# Fitting a Nanobody to a HicA-Family Toxin: Side Chains at the Interface

The target is a HicA family toxin of a type II toxin-antitoxin system, from an uncultured Fenollaria species; the chain shown may be one domain of it. Toxins of this family typically act on RNA and are held in check by a partner antitoxin.

Target: MSKKDKLIKKLRNQPNGMSPEEMEQILVYIGYEFRNQVGSHRHFVRIVNGRQHRFDLLMNKNPVKRYLVDDLLEIIEGE

The binder is a nanobody, a single antibody domain that meets its target mainly through three loops, CDR1, CDR2 and CDR3. Residues are numbered sequentially along each chain shown.

Starting design: DVQLVESGGGLVQPGGSLRLSCAASGRTISGYTMGWFRQAPGKEREFVVAISKYGNPNDAVSLEGRFTISRDNAKNTVYLQINSLRPEDTAVYYCASRPRFRGGYREEPDGYAYWGQGTLVTVSS

Predicted complex (target, then binder):
């Protein structure tokens, strides 16, 4: 099982145990690019069908707050 | 499409509480992130609170936890509980839905596809 597959499996099965670094790795694996950081907030962007999709990841909470995990799950489910 | 209708606004005293409702029709909201925004006169629409389709909320930090969102998928309705009301909370409150995360941050209006017409909350001085 690839590192990507293991992280996505963890996201689905252990949503309350995701670290910011693990979330960022998933974002990069699914095509997001780092744009900038403001304080503890890292901003990521990808282009989908000509539209900019943005993700704001708060890096100073571990585990990551559940609403951010939910957003990432929604993105993965929509693919 | 989904249609959203807010209700429950009115005139309240400082320190009071108010519960707003957002009734949805046309589609179930069970698959949607739902949010509340507000707009005071002369100001831009600002984020208040949102709740994921999984039931996990986030709120604007500046609101100090005074605003609580909940959802009742069986009634196709979202609620906003506002406590410890202050005059600066005077605004039109809007319910909004995000059918899929498609492009904006959940705290930004451009992340939401469908909007209600709003309900006015006035906090007397």
């Amino acid at each position: 099982m690839s590192k990507k597959d293991k992280l996505i499996k963890k996201l689905r099965n252990q949503p309350n145990g995701m670290s910011p670094e693990e979330m960022e790795q998933i974002l990069v694996y699914i095509g997001y690019e780092f744009r900038n950081q403001v304080g503890s907030h890292r901003h990521f962007v990808r282009i989908v069908n000509g539209r900019q999709h943005r993700f704001d990841l708060l890096m100073n909470k571990n585990p990551v707050k559940r609403y951010l995990v939910d957003d990432l799950l929604e993105i993965i489910e929509g693919e | 499409d989904v249609q959203l209708v807010e209700s429950g606004g009115g005139l309240v005293q400082p320190g009071g509480s108010l519960r707003l409702s957002c009734a949805a029709s046309g589609r179930t909201i069970s698959g949607y992130t739902m949010g509340w925004f507000r707009q005071a006169p002369g100001k831009e629409r600002e984020f208040v609170v949102a709740i994921s389709k999984y039931g996990n909320p986030n709120d604007a930090v500046s609101l100090e936890g005074r605003f609580t969102i909940s959802r009742d998928n069986a009634k196709n309705t979202v609620y906003l509980q506002i406590n410890s009301l202050r005059p600066e909370d005077t605004a039109v409150y809007y319910c909004a839905s995000r059918p899929r995360f498609r492009g904006g941050y959940r705290e930004e209006p451009d992340g939401y596809a469908y909007w209600g017409q709003g309900t006015l909350v006035t906090v007397s001085s």

The site has two parts. One is a helix rich in acidic residues, with Asp70, Asp71, Glu74 and Glu77 alongside Tyr67 and Ile75. The other is a strand carrying Arg54, Phe55 and Asp56. At the start, CDR1 and CDR2 face the helix, while CDR3 reaches both parts.

Structures and outcomes here are computed, not measured: each effect comes from comparing how a structure prediction model scores the interface with and without the change. Whether any of these designs really binds is unknown. Each step below is compared with the running best, which at first is the starting design.

## The acidic helix and the neighboring strand

Step 1. Problem: R100W and F101V fall side by side in CDR3. Does this variant bind the target more or less avidly than the running best?

Solution: Less avidly, by prediction, so the running best stays. Before the changes, the binder's Phe101 packs against the target's Ile75, and Arg100 only grazes Glu74. The variant has no reliably placed model, so its new contacts cannot be read. Val101 is smaller than Phe and has no ring, which may leave Ile75 less well covered.

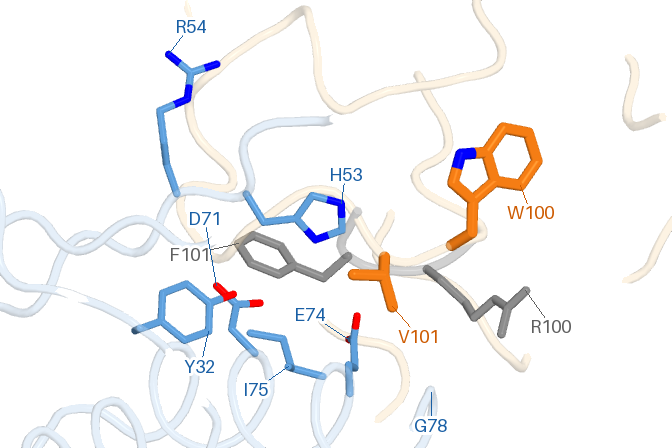
Close-up of R100W and F101V near target residues Arg54, Asp71, Glu74 and Ile75, with the old side chains gray, the new ones orange and the target's residues blue; the variant is laid onto the earlier design's pose. These views use one predicted model apiece and draw its polar contacts as dashes; the text follows the consensus of the predictions, so the two can differ.

Step 2. Problem: Y54F is in CDR2 and G103R in CDR3. Should we expect the pair to leave binding intact, or to change it?

Solution: It is predicted to change, for the worse, and neither change is kept. The binder's Tyr54 packs on the target's Asp70 and hydrogen-bonds to Glu77; Gly103 pairs with Arg54, backbone to backbone. With both replaced, the model gives no trustworthy placement. Phe54 lacks the hydroxyl that a side-chain hydrogen bond would need, a possible part of the loss, but the pair cannot be separated.

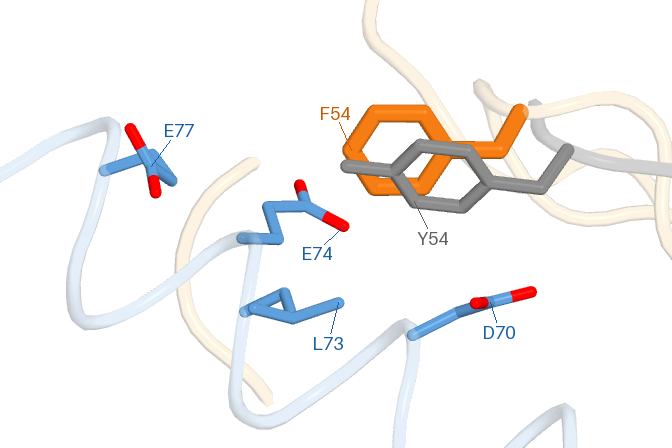
Close-up of Y54F near target residues Asp70, Leu73, Glu74 and Glu77.

Step 3. Problem: R102L and Y105R both sit in CDR3, facing the strand. If the binder carried them, would its binding get stronger?

Solution: No, it is predicted to stay about the same, and the running best is unchanged. Tyr105 packs on the target's Arg54, Phe55 and Asp56; Arg105 keeps only Asp56, but adds a salt bridge to it. Leu102 now packs on His53, which Arg102 only brushed. Phe101 also gains contact with Asp71, and the backbone of Gly104 pairs with that of Arg54. The new charge pairing may offset the lost aromatic packing.

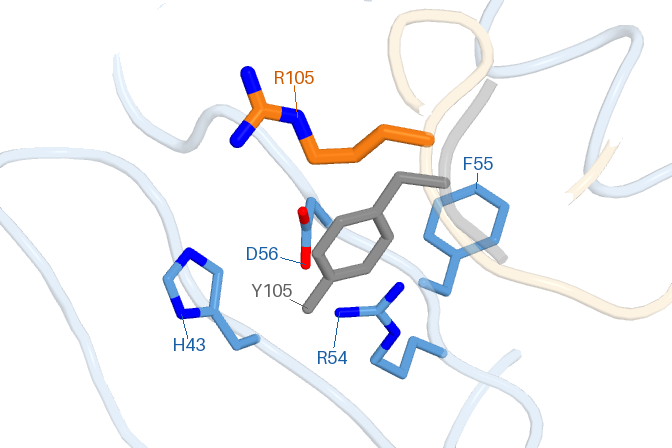
Close-up of Y105R near target residues His43, Arg54, Phe55 and Asp56.

Step 4. Problem: N58D is in CDR2 and F101Y in CDR3. Does the variant bind more avidly than the running best, or less?

Solution: Less avidly, according to the model, so both changes are dropped. Asn58 packs on the target's Tyr67 and Phe101 on Ile75, but the variant's own pose is too uncertain to show what replaces those contacts. Asp58 brings negative charge to a binder surface that faces an acidic helix, which may be unhelpful. The effect of Tyr101 cannot be judged from this pair.

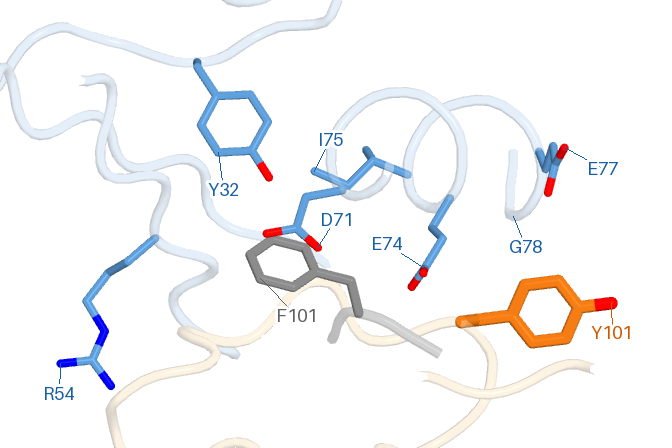
Close-up of F101Y near target residues Arg54, Asp71, Glu74 and Ile75, with the variant laid onto the earlier design's pose.

Step 5. Problem: N56I changes CDR2, and F101S changes CDR3. Is binding left intact, or does it change?

Solution: It changes for the worse, and the predicted drop is large. The running best stays. Asn56 packs on the target's Arg66 and Asp70 and hydrogen-bonds to Asp70, while Phe101 covers Ile75. No dependable pose emerges for the variant. The swap exchanges polarity and greasiness the wrong way round: Ile56 cannot hydrogen-bond through its side chain, and small, polar Ser101 offers little to Ile75. That is a likely reason, though the two shares are unknown.

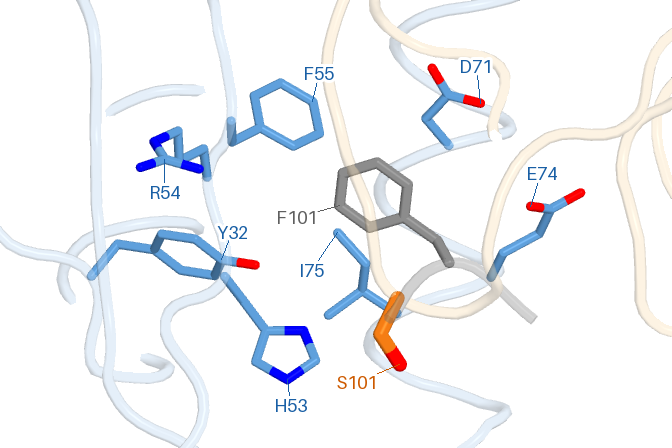
Close-up of F101S near target residues His53, Arg54, Glu74 and Ile75.

## CDR3 along the strand

Step 6. Problem: Y105W is a single change in CDR3, where the loop meets the strand. Would it make binding stronger?

Solution: No, binding is predicted to weaken, and Tyr105 stays. Tyr105 packs on the target's Arg54, Phe55 and Asp56. Trp is also aromatic, yet its model is not confident enough to supply contacts. Since the ring character is kept, the larger size of Trp is a reasonable suspect.

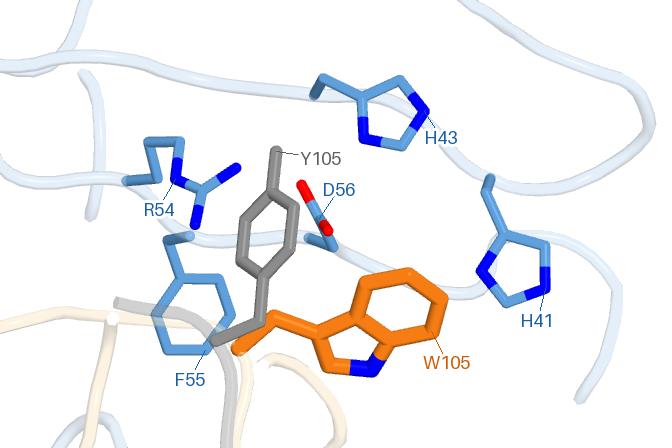
Close-up of Y105W near target residues His41, Arg54, Phe55 and Asp56.

Step 7. Problem: R98N and G103R are both in CDR3, the first facing the helix and the second the strand. Is the variant the more avid binder, or the less avid?

Solution: Much less avid, by prediction, so neither change goes forward. Arg98 forms salt bridges with the target's Asp71 and Glu74, and Gly103 makes its backbone pairing with Arg54. The variant's placement is unresolved. Asn98 is uncharged and cannot replace those salt bridges, which probably matters, though Arg103 may contribute as well.

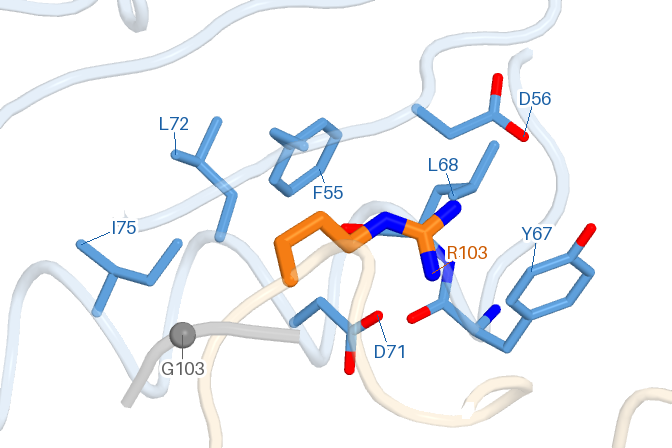
Close-up of G103R near target residues Phe55, Asp56, Tyr67 and Asp71, with the variant laid onto the earlier design's pose.

Step 8. Problem: F101Y returns, now with A113D, farther along CDR3. Does binding hold steady, or change?

Solution: It is predicted to change, for the better, and both changes are carried forward. Phe101 packs on the target's Ile75 alone. Tyr101 packs on His53, Glu74 and Ile75, and its side chain hydrogen-bonds to the backbone of Arg54. Residue 113 has no steady target contact before or after. The added hydroxyl is the likelier source of the gain, but the pair was never split.

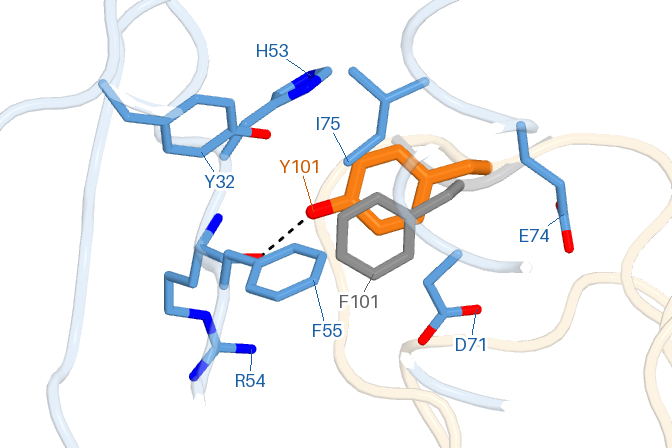
Close-up of F101Y near target residues His53, Arg54, Glu74 and Ile75.

Step 9. Problem: Y101F undoes one of those changes, and Y105N comes with it in CDR3. Would binding get stronger?

Solution: No, it is expected to weaken, and the running best keeps both tyrosines. Phe101 falls back to packing on the target's Ile75 and loses the hydrogen bond to Arg54. Asn105 merely grazes Arg54 and Asp56, where Tyr105 packed on them and on Phe55. Tyr54's packing on Leu73 and Gly103's backbone pairing with Arg54 also disappear. Losing a hydroxyl at one position and a ring at the other fits the decline.

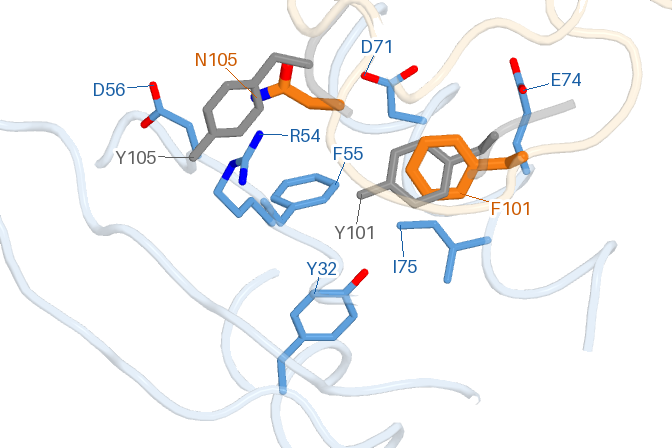
Close-up of Y101F and Y105N near target residues Arg54, Phe55, Asp56 and Ile75.

## From CDR2 and CDR1 to the CDR3 turn

Step 10. Problem: K53S is in CDR2, facing the helix, and Y105G is in CDR3, by the strand. Does the pair bind more or less avidly?

Solution: Far more avidly, by prediction, and both changes join the running best. Lys53 has a salt bridge with the target's Glu77; Ser53 instead packs on Glu74 and hydrogen-bonds to it through both backbone and side chain. Gly105 barely meets Asp56, so Tyr105's packing is gone. The whole pose shifts: Tyr101 trades its bond to Arg54's backbone for packing and a hydrogen bond with Arg51, while Arg98 loses Glu74 and Arg102 comes near the like-charged Arg54. Ser53's new polar contacts may help, but the gain belongs to the pair.

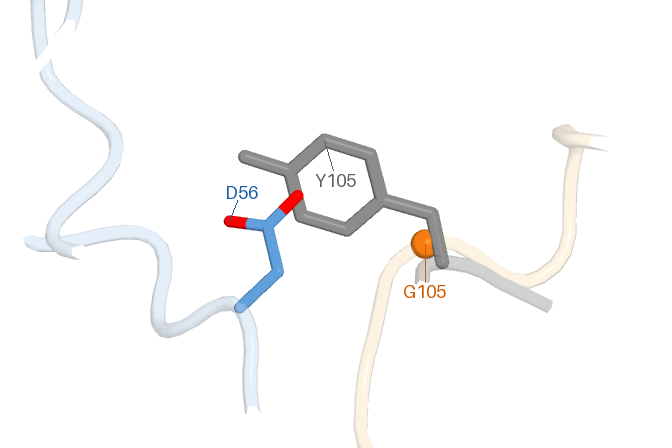
Close-up of Y105G near target residue Asp56, with the old binder laid onto the new pose.

Step 11. Problem: G31D is a lone change in CDR1, at the edge of the helix. Is binding left as it was, or altered?

Solution: Altered for the better, the model predicts, and Asp31 is kept. Gly31 only skims the target's Glu74, and Asp31 has no steady contact at all. The differences lie nearby: Ser52 moves its hydrogen bond from Asp70 to Glu74, Tyr54 packs on Glu74 and Asn56 on Asp70, while Thr33 loses its bond to Glu74. These contacts do not explain why an acidic residue helps here.

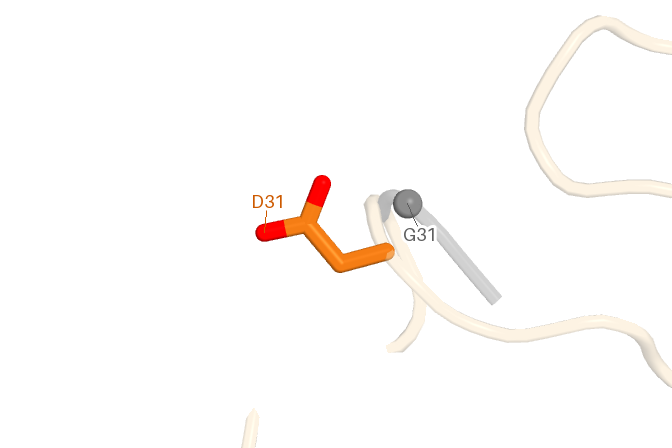
Close-up of G31D, with the old binder laid onto the new pose; no target residue is close enough to be drawn.

Step 12. Problem: Y101L and G104S are close together in CDR3. Would they strengthen binding?

Solution: No, a large weakening is predicted, and the running best stands. Tyr101 packs on the target's Arg51 and His53 and hydrogen-bonds to Arg51. Leu101 packs on Gly78 and Glu79 instead, with its backbone bonded to His53. Gly104's backbone bond to Asp71 is lost, and Ser104 just grazes Arg54. The pose moves too, returning Ser52 to Asp70 and Thr33 to Glu74. Leu has no hydroxyl to bond Arg51, a probable part of the loss.

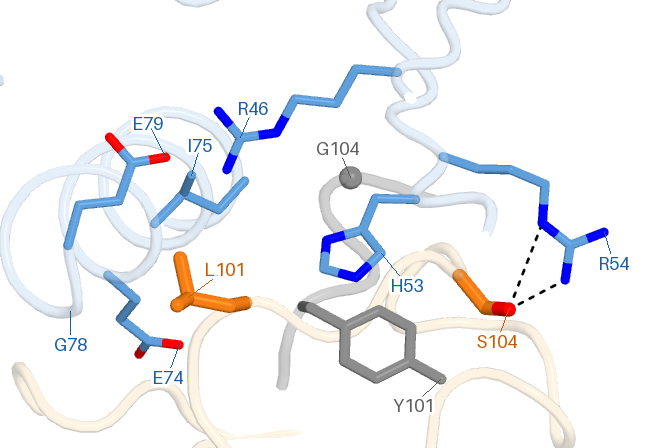
Close-up of Y101L and G104S near target residues His53, Arg54, Gly78 and Glu79.

Step 13. Problem: R102V and E107L are both in CDR3, one near the strand and the other near the target's Lys65. Is this variant more avid, or less?

Solution: Less, and by a wide margin in the prediction, so neither is adopted. Val102 packs on the target's Arg54, where Arg102 had set like charges close together. Glu107 packs on Lys65 and Tyr67 and forms a salt bridge with Lys65; Leu107 keeps only Tyr67. In CDR2, Asn56 loses Asp70 and Glu74, and Asn58 loses Tyr67. The missing salt bridge is a plausible cause, though the changes are not separated.

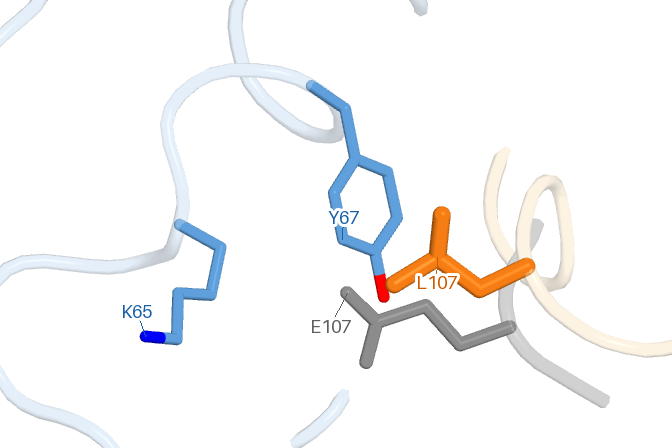
Close-up of E107L near target residues Lys65 and Tyr67.

## CDR2 and CDR3 revisited

Step 14. Problem: Y54Q is a single change in CDR2, beside the helix. Does it leave binding intact?

Solution: Yes, binding is predicted to stay about the same, and the running best keeps Tyr54. Both Tyr54 and Gln54 pack on the target's Glu74. The ring therefore seems dispensable here, perhaps because a polar side chain of moderate size serves as well.

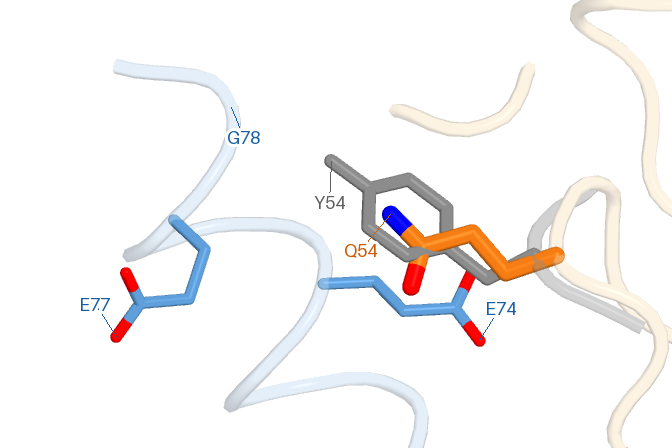
Close-up of Y54Q near target residues Glu74, Glu77 and Gly78.

Step 15. Problem: G103I and E108Y are in CDR3, along the strand. If the binder carried both, would binding get stronger?

Solution: No, it would become far weaker, by prediction, and both are left out. Gly103 pairs backbone to backbone with the target's Arg54 and Asp56, and Glu108 packs on His41. The variant yields no clear pose. Ile103 puts a bulky side chain where Gly has none, which could disturb that close pairing; Tyr108's share is unknown.

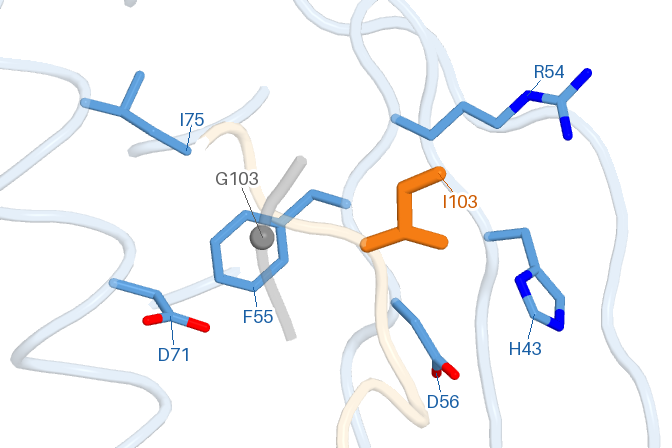
Close-up of G103I near target residues Arg54, Phe55, Asp56 and Ile75, with the variant laid onto the earlier design's pose.

Step 16. Problem: R100V and G105F are both in CDR3, the first by the helix and the second by the strand. More avid, or less?

Solution: Far less avid, the model predicts, so Arg100 and Gly105 remain. Phe105 does gain packing on the target's His41 and Asp56, where Gly105 had only light touches, and Ser53 gains a hydrogen bond to Glu74. In exchange, Tyr101 loses its bond to Arg51 and Glu108 its packing on His41. Arg100's faint contacts shrink to Ile75 alone. The bulk of Phe105 may cost more than its packing returns.

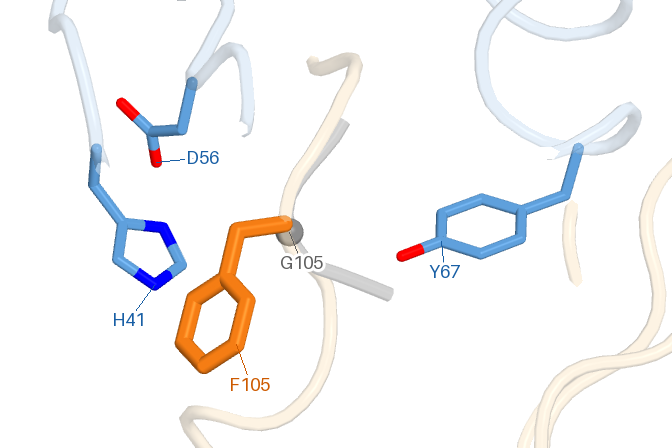
Close-up of G105F near target residues His41, Asp56 and Tyr67.

Step 17. Problem: R98N now comes alone, in the part of CDR3 that faces the helix. Does binding change?

Solution: It changes for the worse, with a large predicted loss, and Arg98 stays. Arg98's salt bridge with the target's Asp71 vanishes, and Asn98 finds no steady contact. The pose shifts: Tyr101 leaves Arg51 for Arg54, Ser52 loses Glu74, and Arg100 approaches the like-charged Arg54, although Arg102 gains His53. With no other change present, the loss traces to this position, most likely to the missing positive charge.

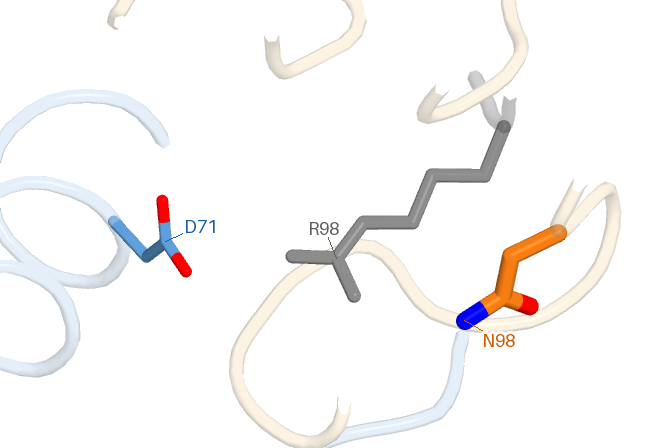
Close-up of R98N near target residue Asp71.

Step 18. Problem: S53N is in CDR2 and R100S in CDR3, both near the target's Glu74. Would the pair strengthen binding?

Solution: No, binding is predicted to weaken, and the running best is unchanged. Ser53 and Arg100 touch Glu74 only lightly; Asn53 has no steady contact and Ser100 a faint one. The larger differences are around them: Ser52 and Asn56 lose their hydrogen bonds to Glu74, Asn56 also leaves Asp70, and Asp59 comes near the like-charged Asp70. That repulsion may contribute.

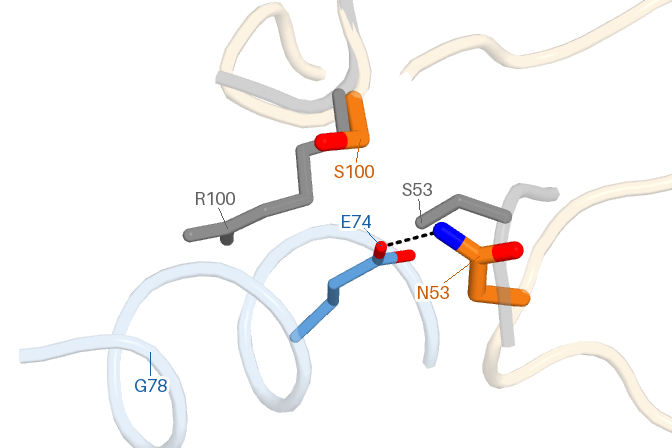
Close-up of S53N and R100S near target residues Glu74 and Gly78.

## The overall best

The overall best is the design reached with G31D. It carries five changes from the start: G31D, K53S, F101Y, Y105G and A113D. Its binding is predicted to be far stronger than the starting design's, and its modelled interface is confident.

Final design: DVQLVESGGGLVQPGGSLRLSCAASGRTISDYTMGWFRQAPGKEREFVVAISSYGNPNDAVSLEGRFTISRDNAKNTVYLQINSLRPEDTAVYYCASRPRYRGGGREEPDGYDYWGQGTLVTVSS

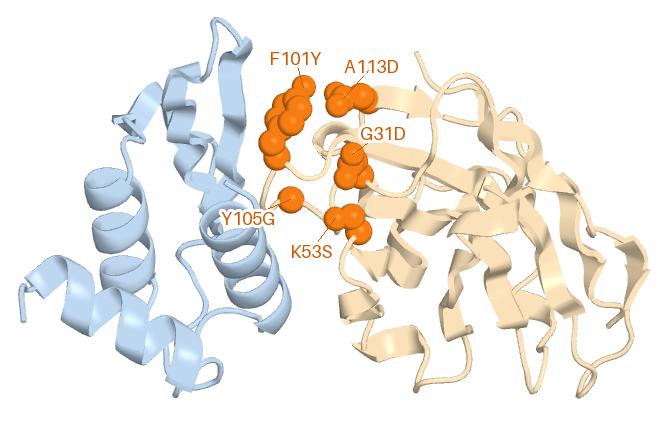
The whole final complex, with the target pale blue, the binder pale orange and the side chains that differ from the start shown as orange spheres.

## What this target wants from a binder

The predictions favor a binder that answers the acidic helix with positive charge and hydrogen-bonding side chains. Arg98 has the clearest case: facing Asp71, it loses heavily when replaced by Asn, even alone. In CDR2, small or medium polar residues suit Asp70 and Glu74: Ser52, Ser53 and Asn56, with Asn58 on Tyr67. Position 54 accepts Tyr or Gln. Asp31 helps on its own, for reasons the contacts leave open.

Along the strand, position 101 favors Tyr, which combines a ring with a hydroxyl; Phe, Leu, Val and Ser all appear in weaker variants, though always with a second change. Gly103 is best left alone, since Arg and Ile appear only in losing pairs. At position 105, Gly belongs to the best design, Trp alone does worse than Tyr, and Phe falls in a losing pair, so bulk there looks risky. Glu107 suits Lys65, with the doubt that its one replacement came with another change.

What to avoid, then, is removing the charge that faces Asp71, placing greasy side chains where CDR2 makes polar contacts, and crowding the glycines of CDR3. Extra packing alone is a poor guide: Phe105 gains contacts, yet its variant is predicted to bind far less well.